# Substitutions in a nanobody against an AraC effector-binding domain

The surface covered by this nanobody was built largely from helices, with a few strand residues and loops completing it, and it mixed aromatic and aliphatic side chains with asparagines and glutamates. It belonged to an AraC effector-binding domain-containing protein from Gammaproteobacteria.

Target sequence: MEVVEVKGFEIQGLILRTRNEIEMNPETANIPKHVEYVDSNLVIDYQSGARAYSVYCNYESDVNGYFDVLMGSNEVSSSNIELSSVSVVSGSYLKFESEGEFPTAVIAAWQSVWSYFGSPNCAHERAYTTDFEQYDSATKVSVYIALK

Starting nanobody: EVQLLESGGGEVQPGGSLRLSCAASGFTFKLYLMSWYRQAPGKQREWVSTIPPEGQTYYAESVKGRFTISRDNAKNTLYLQMSSLRAEDTAVYYCAAAQASGPSLFYYYNVDNAYWGQGTLVTVKP

This is the structural model for those sequences.
């Protein structure tokens, strides 16, 4: 993991507002349905250099309040439905990389995030501005956590 | 080989208490989202409670204030403390384990890939 400076940029995609209480019950969880919805309605041209993103934003408080998740791309090739847009906030981020087959690689990246921020040795505070997953390739993902 | 083995079920009078345990093996327990479900005769299985790795607890409305979920990561064991038991709590109780992703450890790639125990029967007698 490393601290990086991120210049703000825009992501277009489909947005869902949810909270942990909804998502912890698989029968009411909305995020898995949202993944299917995104997969059915967005086309991303990876060969042009576009990347898939998941952006977590508009936190009511922290992970225990309502937040938005936008799933999309920095450049969407086509969509028949209205897209939302979110701006990734400029600032310092802690970057967690993971390589391997999905979803195992993205799960491993998030486990590193929770292990670090749950540690008594953690030297950073989360800003809860924007956090994001950047899918760097078919086998690599980077999770960026906004720092105060 | 993932194994989840529930224990602690039995018969109890209304207003009584029971403590369920789920012994886990075959995976890194401390990194998994752990849940209790139950299935009463003639009903669909319903969610009871969840405790993710960071320890925040979540409960179905029907059990809030009466049931307490906890985990001991050193012993790879999930618990459900049940108090003020009622006839409608009669069910087979199942332990479930799932991997999670995202900012609050919810799973969106693994919704259908939970591991399940065999269940332990709780009967609340009139």
């Amino acid at each position: 993991m490393e601290v990086v400076e991120v210049k703000g940029f825009e992501i277009q995609g489909l947005i869902l507002r949810t909270r942990n209480e909804i998502e912890m019950n698989p029968e009411t969880a909305n995020i898995p349905k949202h993944v299917e919805y995104v997969d059915s309605n967005l086309v991303i041209d990876y060969q042009s250099g576009a990347r898939a993103y998941s952006v977590y934003c508009n936190y009511e408080s922290d992970v225990n309040g309502y937040f938005d998740v936008l799933m999309g791309s920095n450049e969407v090739s086509s969509s028949n439905i209205e897209l939302s847009s979110v701006s990734v906030v400029s600032g310092s981020y802690l970057k967690f990389e993971s390589e391997g087959e999905f979803p195992t690689a993205v799960i491993a990246a998030w486990q590193s995030v929770w292990s670090y921020f749950g540690s008594p040795n953690c030297a950073h505070e989360r800003a809860y501005t924007t956090d994001f997953e950047q899918y760097d390739s078919a086998t690599k993902v980077s999770v960026y956590i906004a720092l105060k | 080989e993932v194994q989840l083995l529930e224990s602690g079920g039995g018969e109890v009078q209304p207003g009584g208490s029971l403590r369920l345990s789920c012994a886990a093996s075959g995976f890194t327990f401390k990194l998994y989202l752990m849940s209790w479900y139950r299935q009463a005769p003639g009903k669909q299985r319903e969610w009871v409670s969840t405790i993710p790795p960071e320890g925040q607890t979540y409960y179905a409305e029907s059990v809030k204030g009466r049931f307490t979920i906890s985990r001991d990561n050193a012993k790879n064991t999930l618990y459900l403390q049940m108090s003020s038991l009622r006839a409608e709590d009669t069910a087979v109780y199942y332990c479930a384990a799932a991997q999670a992703s995202g900012p609050s450890l919810f799973y969106y790639y693994n919704v259908d890939n939970a591991y399940w125990g065999q269940g332990t029967l709780v009967t609340v007698k009139p």

All structures and changes in binding were computed, not measured. Numbering runs sequentially along each chain and follows no antibody scheme.

In the starting model, the binder's CDR2 and nearby framework lay against target N20 to P26, while CDR3 reached target Y56, F67 and the helix bearing I107 and W110. This design was the first running best.

## Trial 1: A100S, G102Y and F106L

In CDR3, A100 grazed target I107, G102 lightly touched target Y56, W110, W114 and E133, and F106 rested against target E23. With A100S, G102Y and F106L on the binder, predicted binding went down. The variant could not be placed reliably. A tyrosine may have been too large for the glycine's space, but its effect was not isolated.

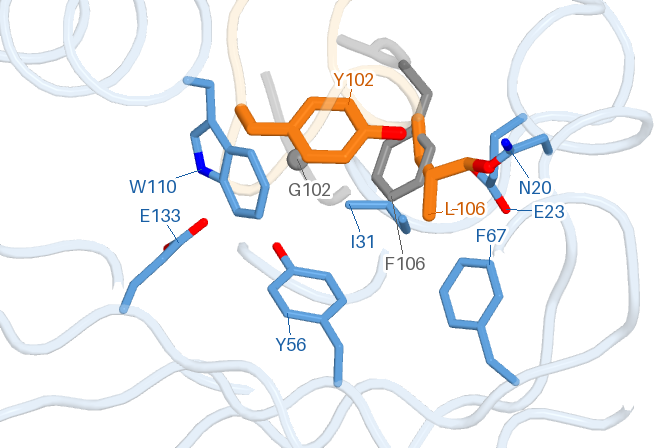
Binder F106L and G102Y, with old side chains in gray, new ones in orange, and target residues including E23, Y56 and W110 in blue. These views use one predicted model apiece and draw its polar contacts as dashes; the text counts only contacts that most of the models share.

## Trial 2: L33M, F106K and N110F

Binder L33 lay against target M24 and F106 against target E23, while N110 brushed the target's P103 and I107. With L33M, F106K and N110F, the complex was expected to be about as stable as before, and the substitutions were not kept. In a shifted pose, M33 still met target M24, K106 touched target V63 and made a backbone hydrogen bond to N20, and F110 reached target P26. Binder P103 lost target F67 and binder Y108 lost target P32, so gains and losses may have cancelled.

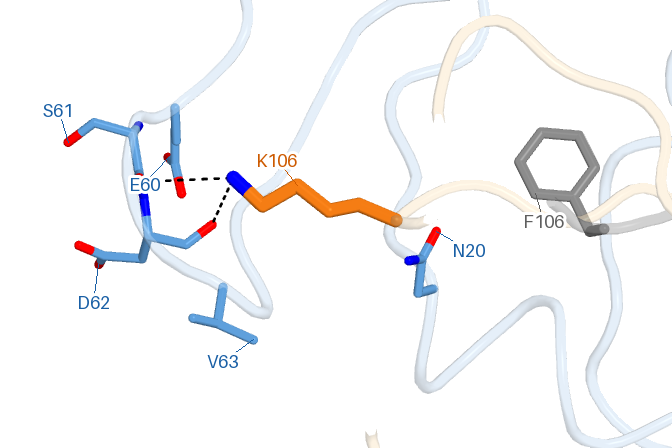
Binder F106K near target N20, D62 and V63, with the old binder laid onto the new pose.

## Trial 3: Y58K

Y58K replaced a CDR2 tyrosine that hydrogen-bonded to target N20 and N64 and lay across N20, E21 and M24. The prediction was sharply reduced binding. No dependable pose emerged, but a flexible, charged lysine was presumably a poor replacement for a broad ring on this patch.

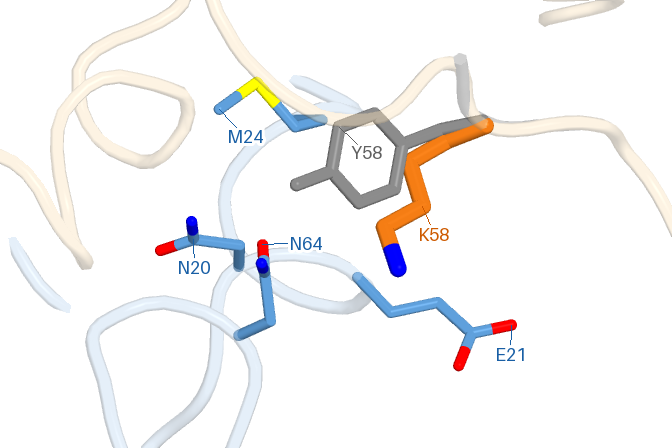
Binder Y58K laid onto the earlier pose, beside target N20, E21, M24 and N64.

## Trial 4: Y58L

Y58L exchanged the same tyrosine, with its contacts to target N20, E21, M24 and N64, for a branched hydrophobic residue. The predicted outcome was a loss of affinity. The binder's placement was again uncertain, and hydrophobicity alone seemed insufficient here.

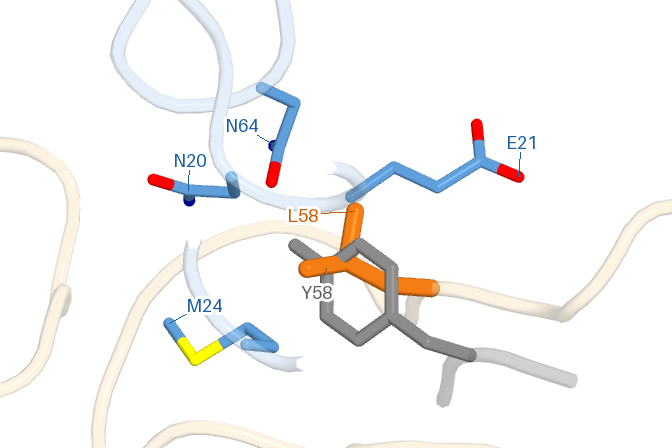
Binder Y58L with target N20, E21, M24 and N64.

## Trial 5: P103V and Y109H

The binder's P103 sat against target Y56, F67 and W110, and its Y109 leaned on the target's own P103. Versus the running best, the P103V and Y109H variant was predicted to be the weaker binder. Its contacts could not be assigned. Valine may have loosened a CDR3 turn that proline held against the aromatic rings, although the smaller, more polar histidine could also have contributed.

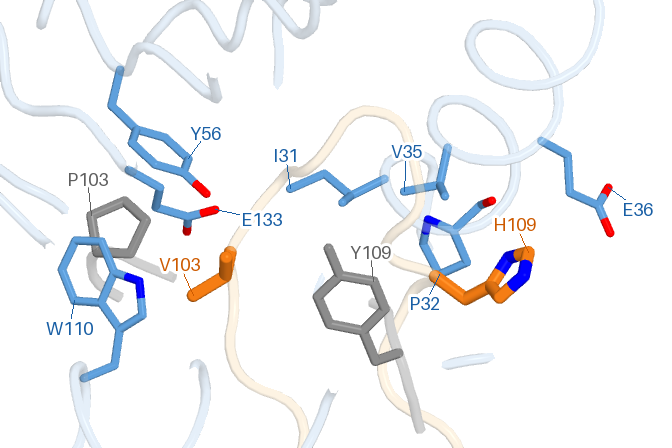
Binder P103V and Y109H laid onto the earlier pose, with target residues including I31, Y56 and W110.

## Trial 6: Y58L and P103W

Y58L and P103W altered both the tyrosine covering target N20, E21 and M24 and the proline among target Y56, F67 and W110. This binder underperformed the running best in the prediction and had no trustworthy pose. Y58L had already been unfavorable alone, and offering a large ring to the aromatic cluster did not rescue it.

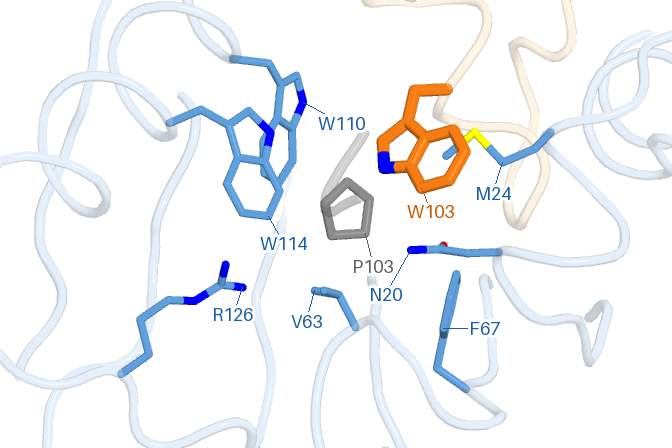
Binder P103W laid onto the earlier pose, near target F67, W110 and W114.

## Trial 7: Y58M and Y107L

Y58M again removed the ring from target N20, E21 and M24, while Y107L changed a CDR3 residue with no consistent target contact. Computed binding fell, and the pose was unresolved. Methionine, like lysine and leucine, lacks a flat aromatic face, which made position 58 the likelier cause.

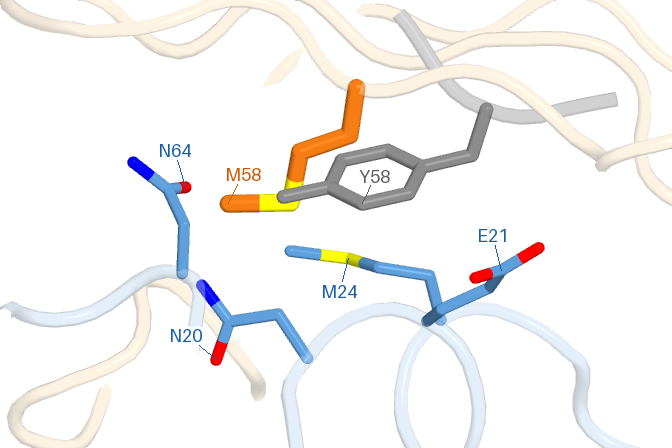
Binder Y58M with target N20, E21, M24 and N64.

## Trial 8: P52F and S104E

P52 in CDR2 just reached target M24, and S104 in CDR3 skimmed target V63 and W114. Once the binder acquired P52F and S104E, the modelled complex was less stable. With no reliable geometry, I could not distinguish crowding by the phenylalanine from the cost of placing a charge near nonpolar side chains.

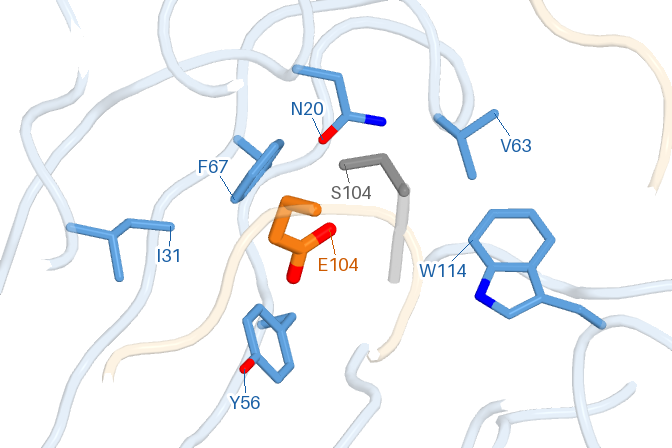
Binder S104E among target N20, V63, F67 and W114.

## Trial 9: L33E

L33E put an acid in CDR1 where leucine had rested on target M24. The predicted call was reduced binding, so the starting design remained the running best. No convincing pose was found, but a carboxylate would probably give up water beside methionine and receive little in return.

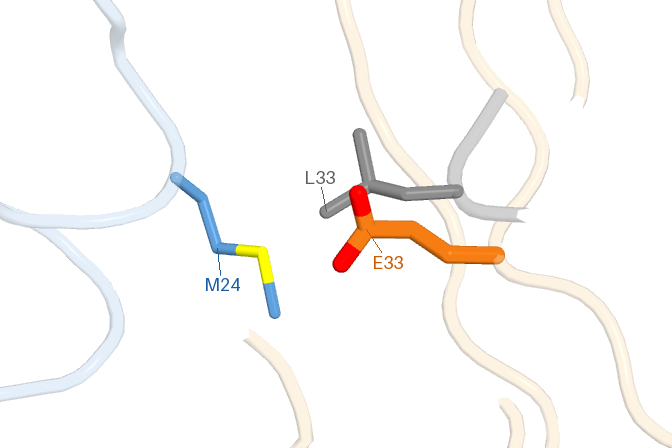
Binder L33E beside target M24.

## Trial 10: Q56G

Q56G removed a CDR2 side chain that had only glancing contact with target N64. The predicted outcome was a gain of affinity, and this variant became the running best. The pose shifted, the G56 backbone hydrogen-bonded to target N64, and binder S101 settled against target W110. Glycine probably let the main chain approach more closely or bend more freely.

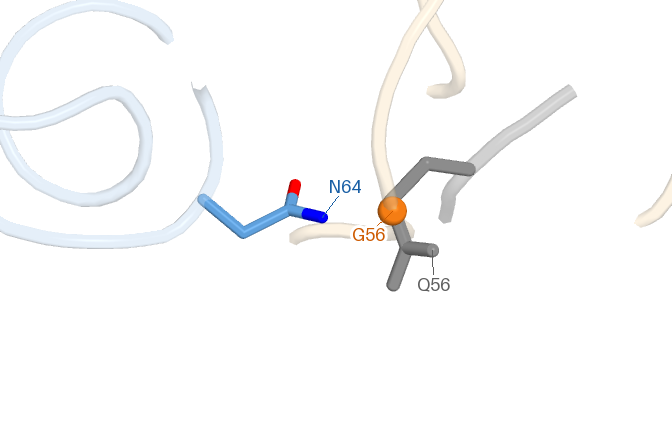
Binder Q56G beside target N64.

## Trial 11: L105G and V111E

In CDR3, L105 pressed on target M24 and W114, whereas V111 had no persistent target partner. Versus the running best, the L105G and V111E variant was predicted to be much the stronger binder, and both substitutions were carried forward. G105 only grazed those target residues, E111 still had no steady partner, and binder P52 closed onto target M24. Removing the leucine may have let the loops seat better, though an indirect effect of the glutamate could not be excluded.

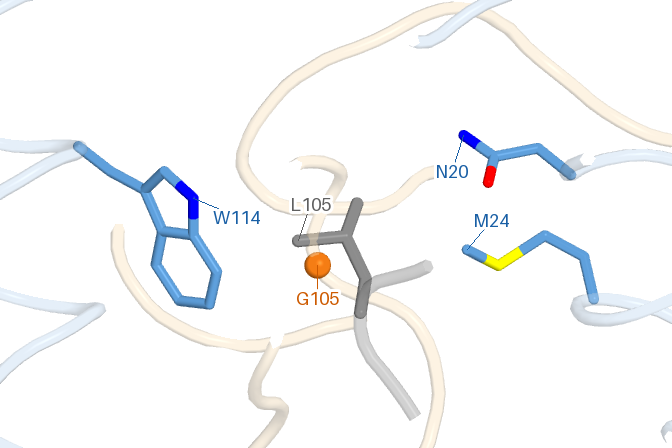
Binder L105G with target N20, M24 and W114.

## Trial 12: T50L

T50L enlarged a CDR2 residue that lay against target M24. This binder was predicted to fall far short of the running best. L50 still touched M24, but binder W47 lost its contact with that methionine, and binder G56 and Y58 lost their hydrogen bonds to target N64. The extra bulk seemed to wedge neighboring residues off the surface.

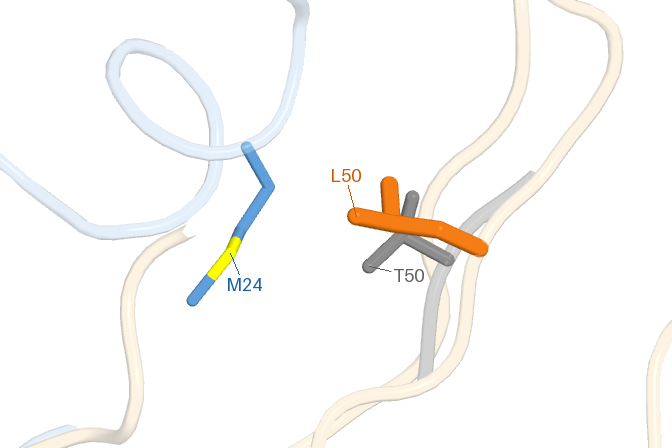
Binder T50L against target M24.

## Trial 13: G56S and A100G

Binder G56 bonded to target N64 through its backbone, and A100 lightly touched target I107 and W114. With G56S and A100G, predicted binding dropped steeply. Yet S56 hydrogen-bonded to N64, G100 kept the same faint contacts, and binder F106 and Y108 gained packing on target N20 and V106, respectively. The contacts did not explain the loss.

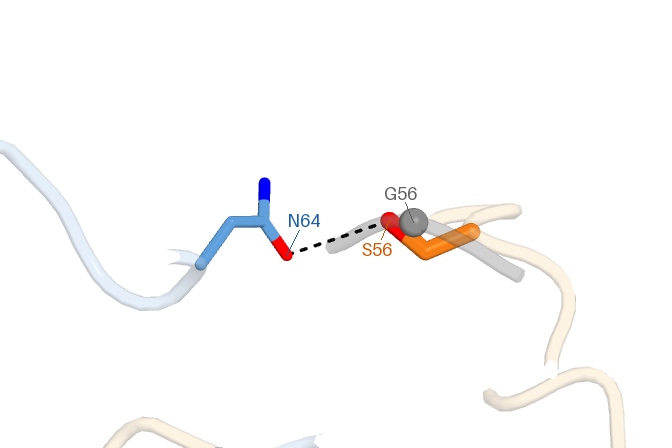
Binder G56S beside target N64.

## Trial 14: L31F, Y58F and S104F

Binder L31 rested on target Q111, Y58 covered its usual patch and bonded to target N20 and N64, and S104 now bonded to target N20 and touched V63. With L31F, Y58F and S104F, the complex was expected to be more stable, and this became the running best.

F31 added target W114, F58 kept the packing on target N20, E21 and M24, and F104 spread over target N20, Y59, V63 and F67. Binder T50 bonded to the target M24 backbone, and binder Y107 and Y108 met target M24 and I31, respectively, although G56 lost its bond to target N64. No single substitution could be credited, but the hydroxyl at position 58 appeared dispensable here when the ring remained.

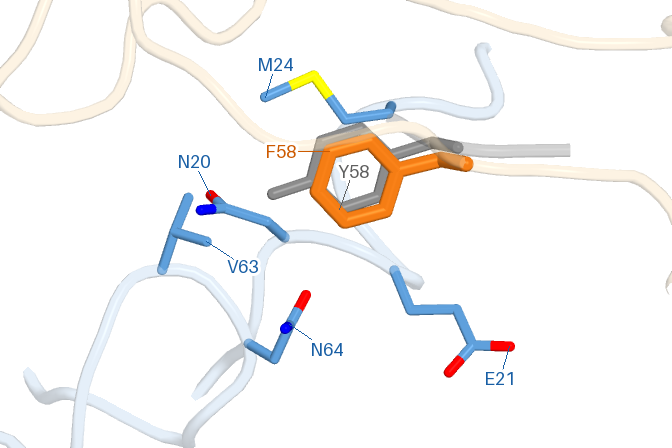
Binder Y58F with target N20, E21, M24, V63 and N64.

## Trial 15: F104W and Y108Q

F104W enlarged the ring on target N20, Y59, V63 and F67, and Y108Q replaced a tyrosine that touched target I31, V35 and M71 and bonded to S54 and E133. The prediction showed essentially no effect on binding, and neither was kept. W104 added target D62, Q108 retained target I31 and bonded to Y56, and binder Y109 bonded to target Y135. These contacts may have offset those lost with the tyrosine.

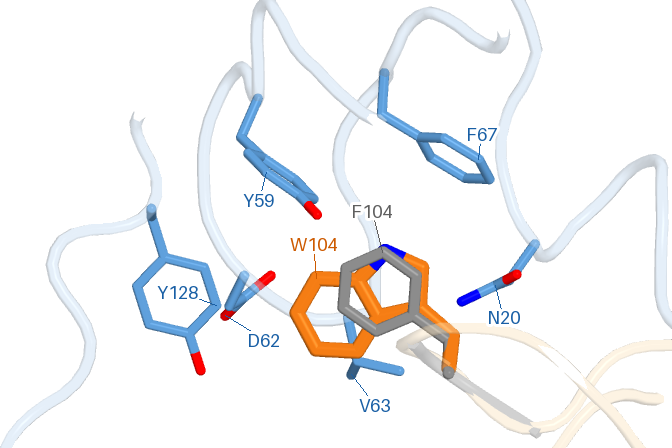
Binder F104W among target N20, Y59, D62, V63 and F67.

## Trial 16: F31L and E54D

Binder F31 lay on target Q111 and W114, and E54 in CDR2 also touched W114. For F31L with E54D, the predicted outcome was a loss of affinity. L31 kept only Q111, while D54 stayed on W114 and formed a salt bridge with target R126. Reduced cover of W114 or the acid's shorter reach may have outweighed that bridge, but the two were not separated.

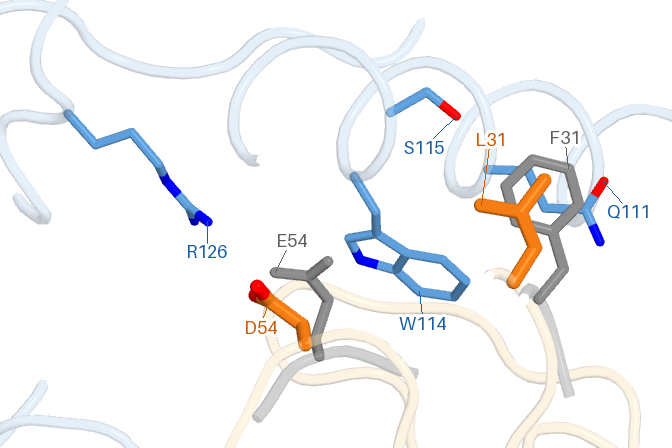
Binder F31L and E54D with target Q111, W114, S115 and R126.

## Trial 17: P103L, G105K and Y108F

Binder P103 sat on target Y56 and W110, G105 skimmed target M24 and W114, and Y108 touched target I31, V35 and M71 while bonding to S54 and E133. The P103L, G105K and Y108F variant was predicted to be far weaker than the running best.

The pose moved. L103 exchanged target W110 for F67, K105 hovered near the tyrosine's former partners, and F108 had no stable contact. Binder T50 and G102 lost hydrogen bonds to target M24 and W114, respectively, and F104 left target Y59. Replacing both proline and glycine plausibly reshaped CDR3.

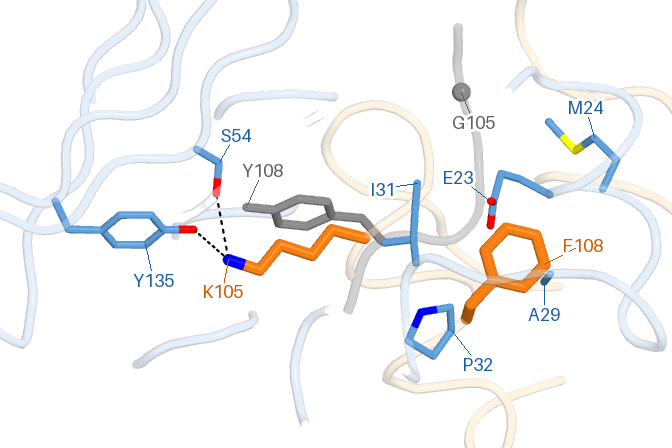
Binder Y108F and G105K near target M24, I31, S54 and Y135, with the old binder laid onto the new pose.

## Trial 18: F31L and F104G

F31L removed the ring on target Q111 and W114, and F104G removed the one on target N20, Y59, V63 and F67. This binder was predicted to outbind the running best, and both substitutions were kept.

L31 now reached target Q111, W114 and S115, while G104 only brushed target N20, M24 and V63. Binder E54 gained packing on target V63, a hydrogen bond to W114 and a salt bridge with R126. Binder T50 and G102 lost their hydrogen bonds, and Y107 left target M24. Since F31L had also accompanied a loss, I suspected that the room freed at position 104 helped the glutamate engage.

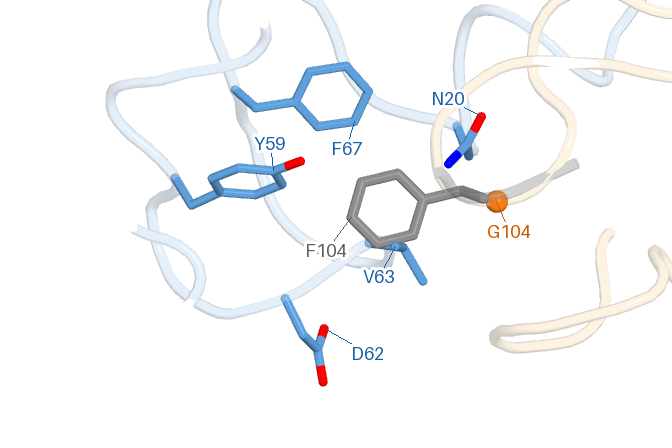
Binder F104G with target N20, Y59, D62, V63 and F67.

## What the target wants from a binder

The trial 18 design was the best overall, with predicted binding far above the start and a confidently modelled interface. It carried Q56G, Y58F, S104G, L105G and V111E.

Final nanobody: EVQLLESGGGEVQPGGSLRLSCAASGFTFKLYLMSWYRQAPGKQREWVSTIPPEGGTFYAESVKGRFTISRDNAKNTLYLQMSSLRAEDTAVYYCAAAQASGPGGFYYYNEDNAYWGQGTLVTVKP

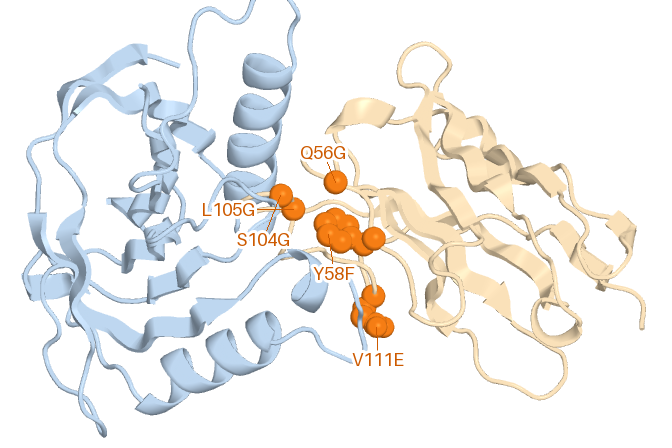
The final complex, with the target pale blue, the binder pale orange and side chains that differ from the start as orange spheres.

The predictions favored a snug, mostly nonpolar enclosure of target M24, supplied by binder L33, W47, P52, Y108 and an aromatic ring at position 58. They also favored keeping binder P103 against target Y56, F67 and W110, with F106 alongside in the final model. Binder L31, P53, Q99, S101 and Y109 covered the helix bearing target I107 and W114, while binder E54 and K64 paired with target R126 and E21, respectively.

Small residues appeared to matter too. The preferred design had glycine at binder positions 56, 104 and 105, although only the first was tested alone, and position 104 also accepted large rings.

The predictions argued against a nonaromatic residue at binder position 58, an acid at 33 and leucine's bulk at 50. Less certainly, because other substitutions came with them, they disfavored replacements for binder P103 or G56. Added contacts did not reliably improve predicted binding, and leaving the loops room to settle seemed at least as useful.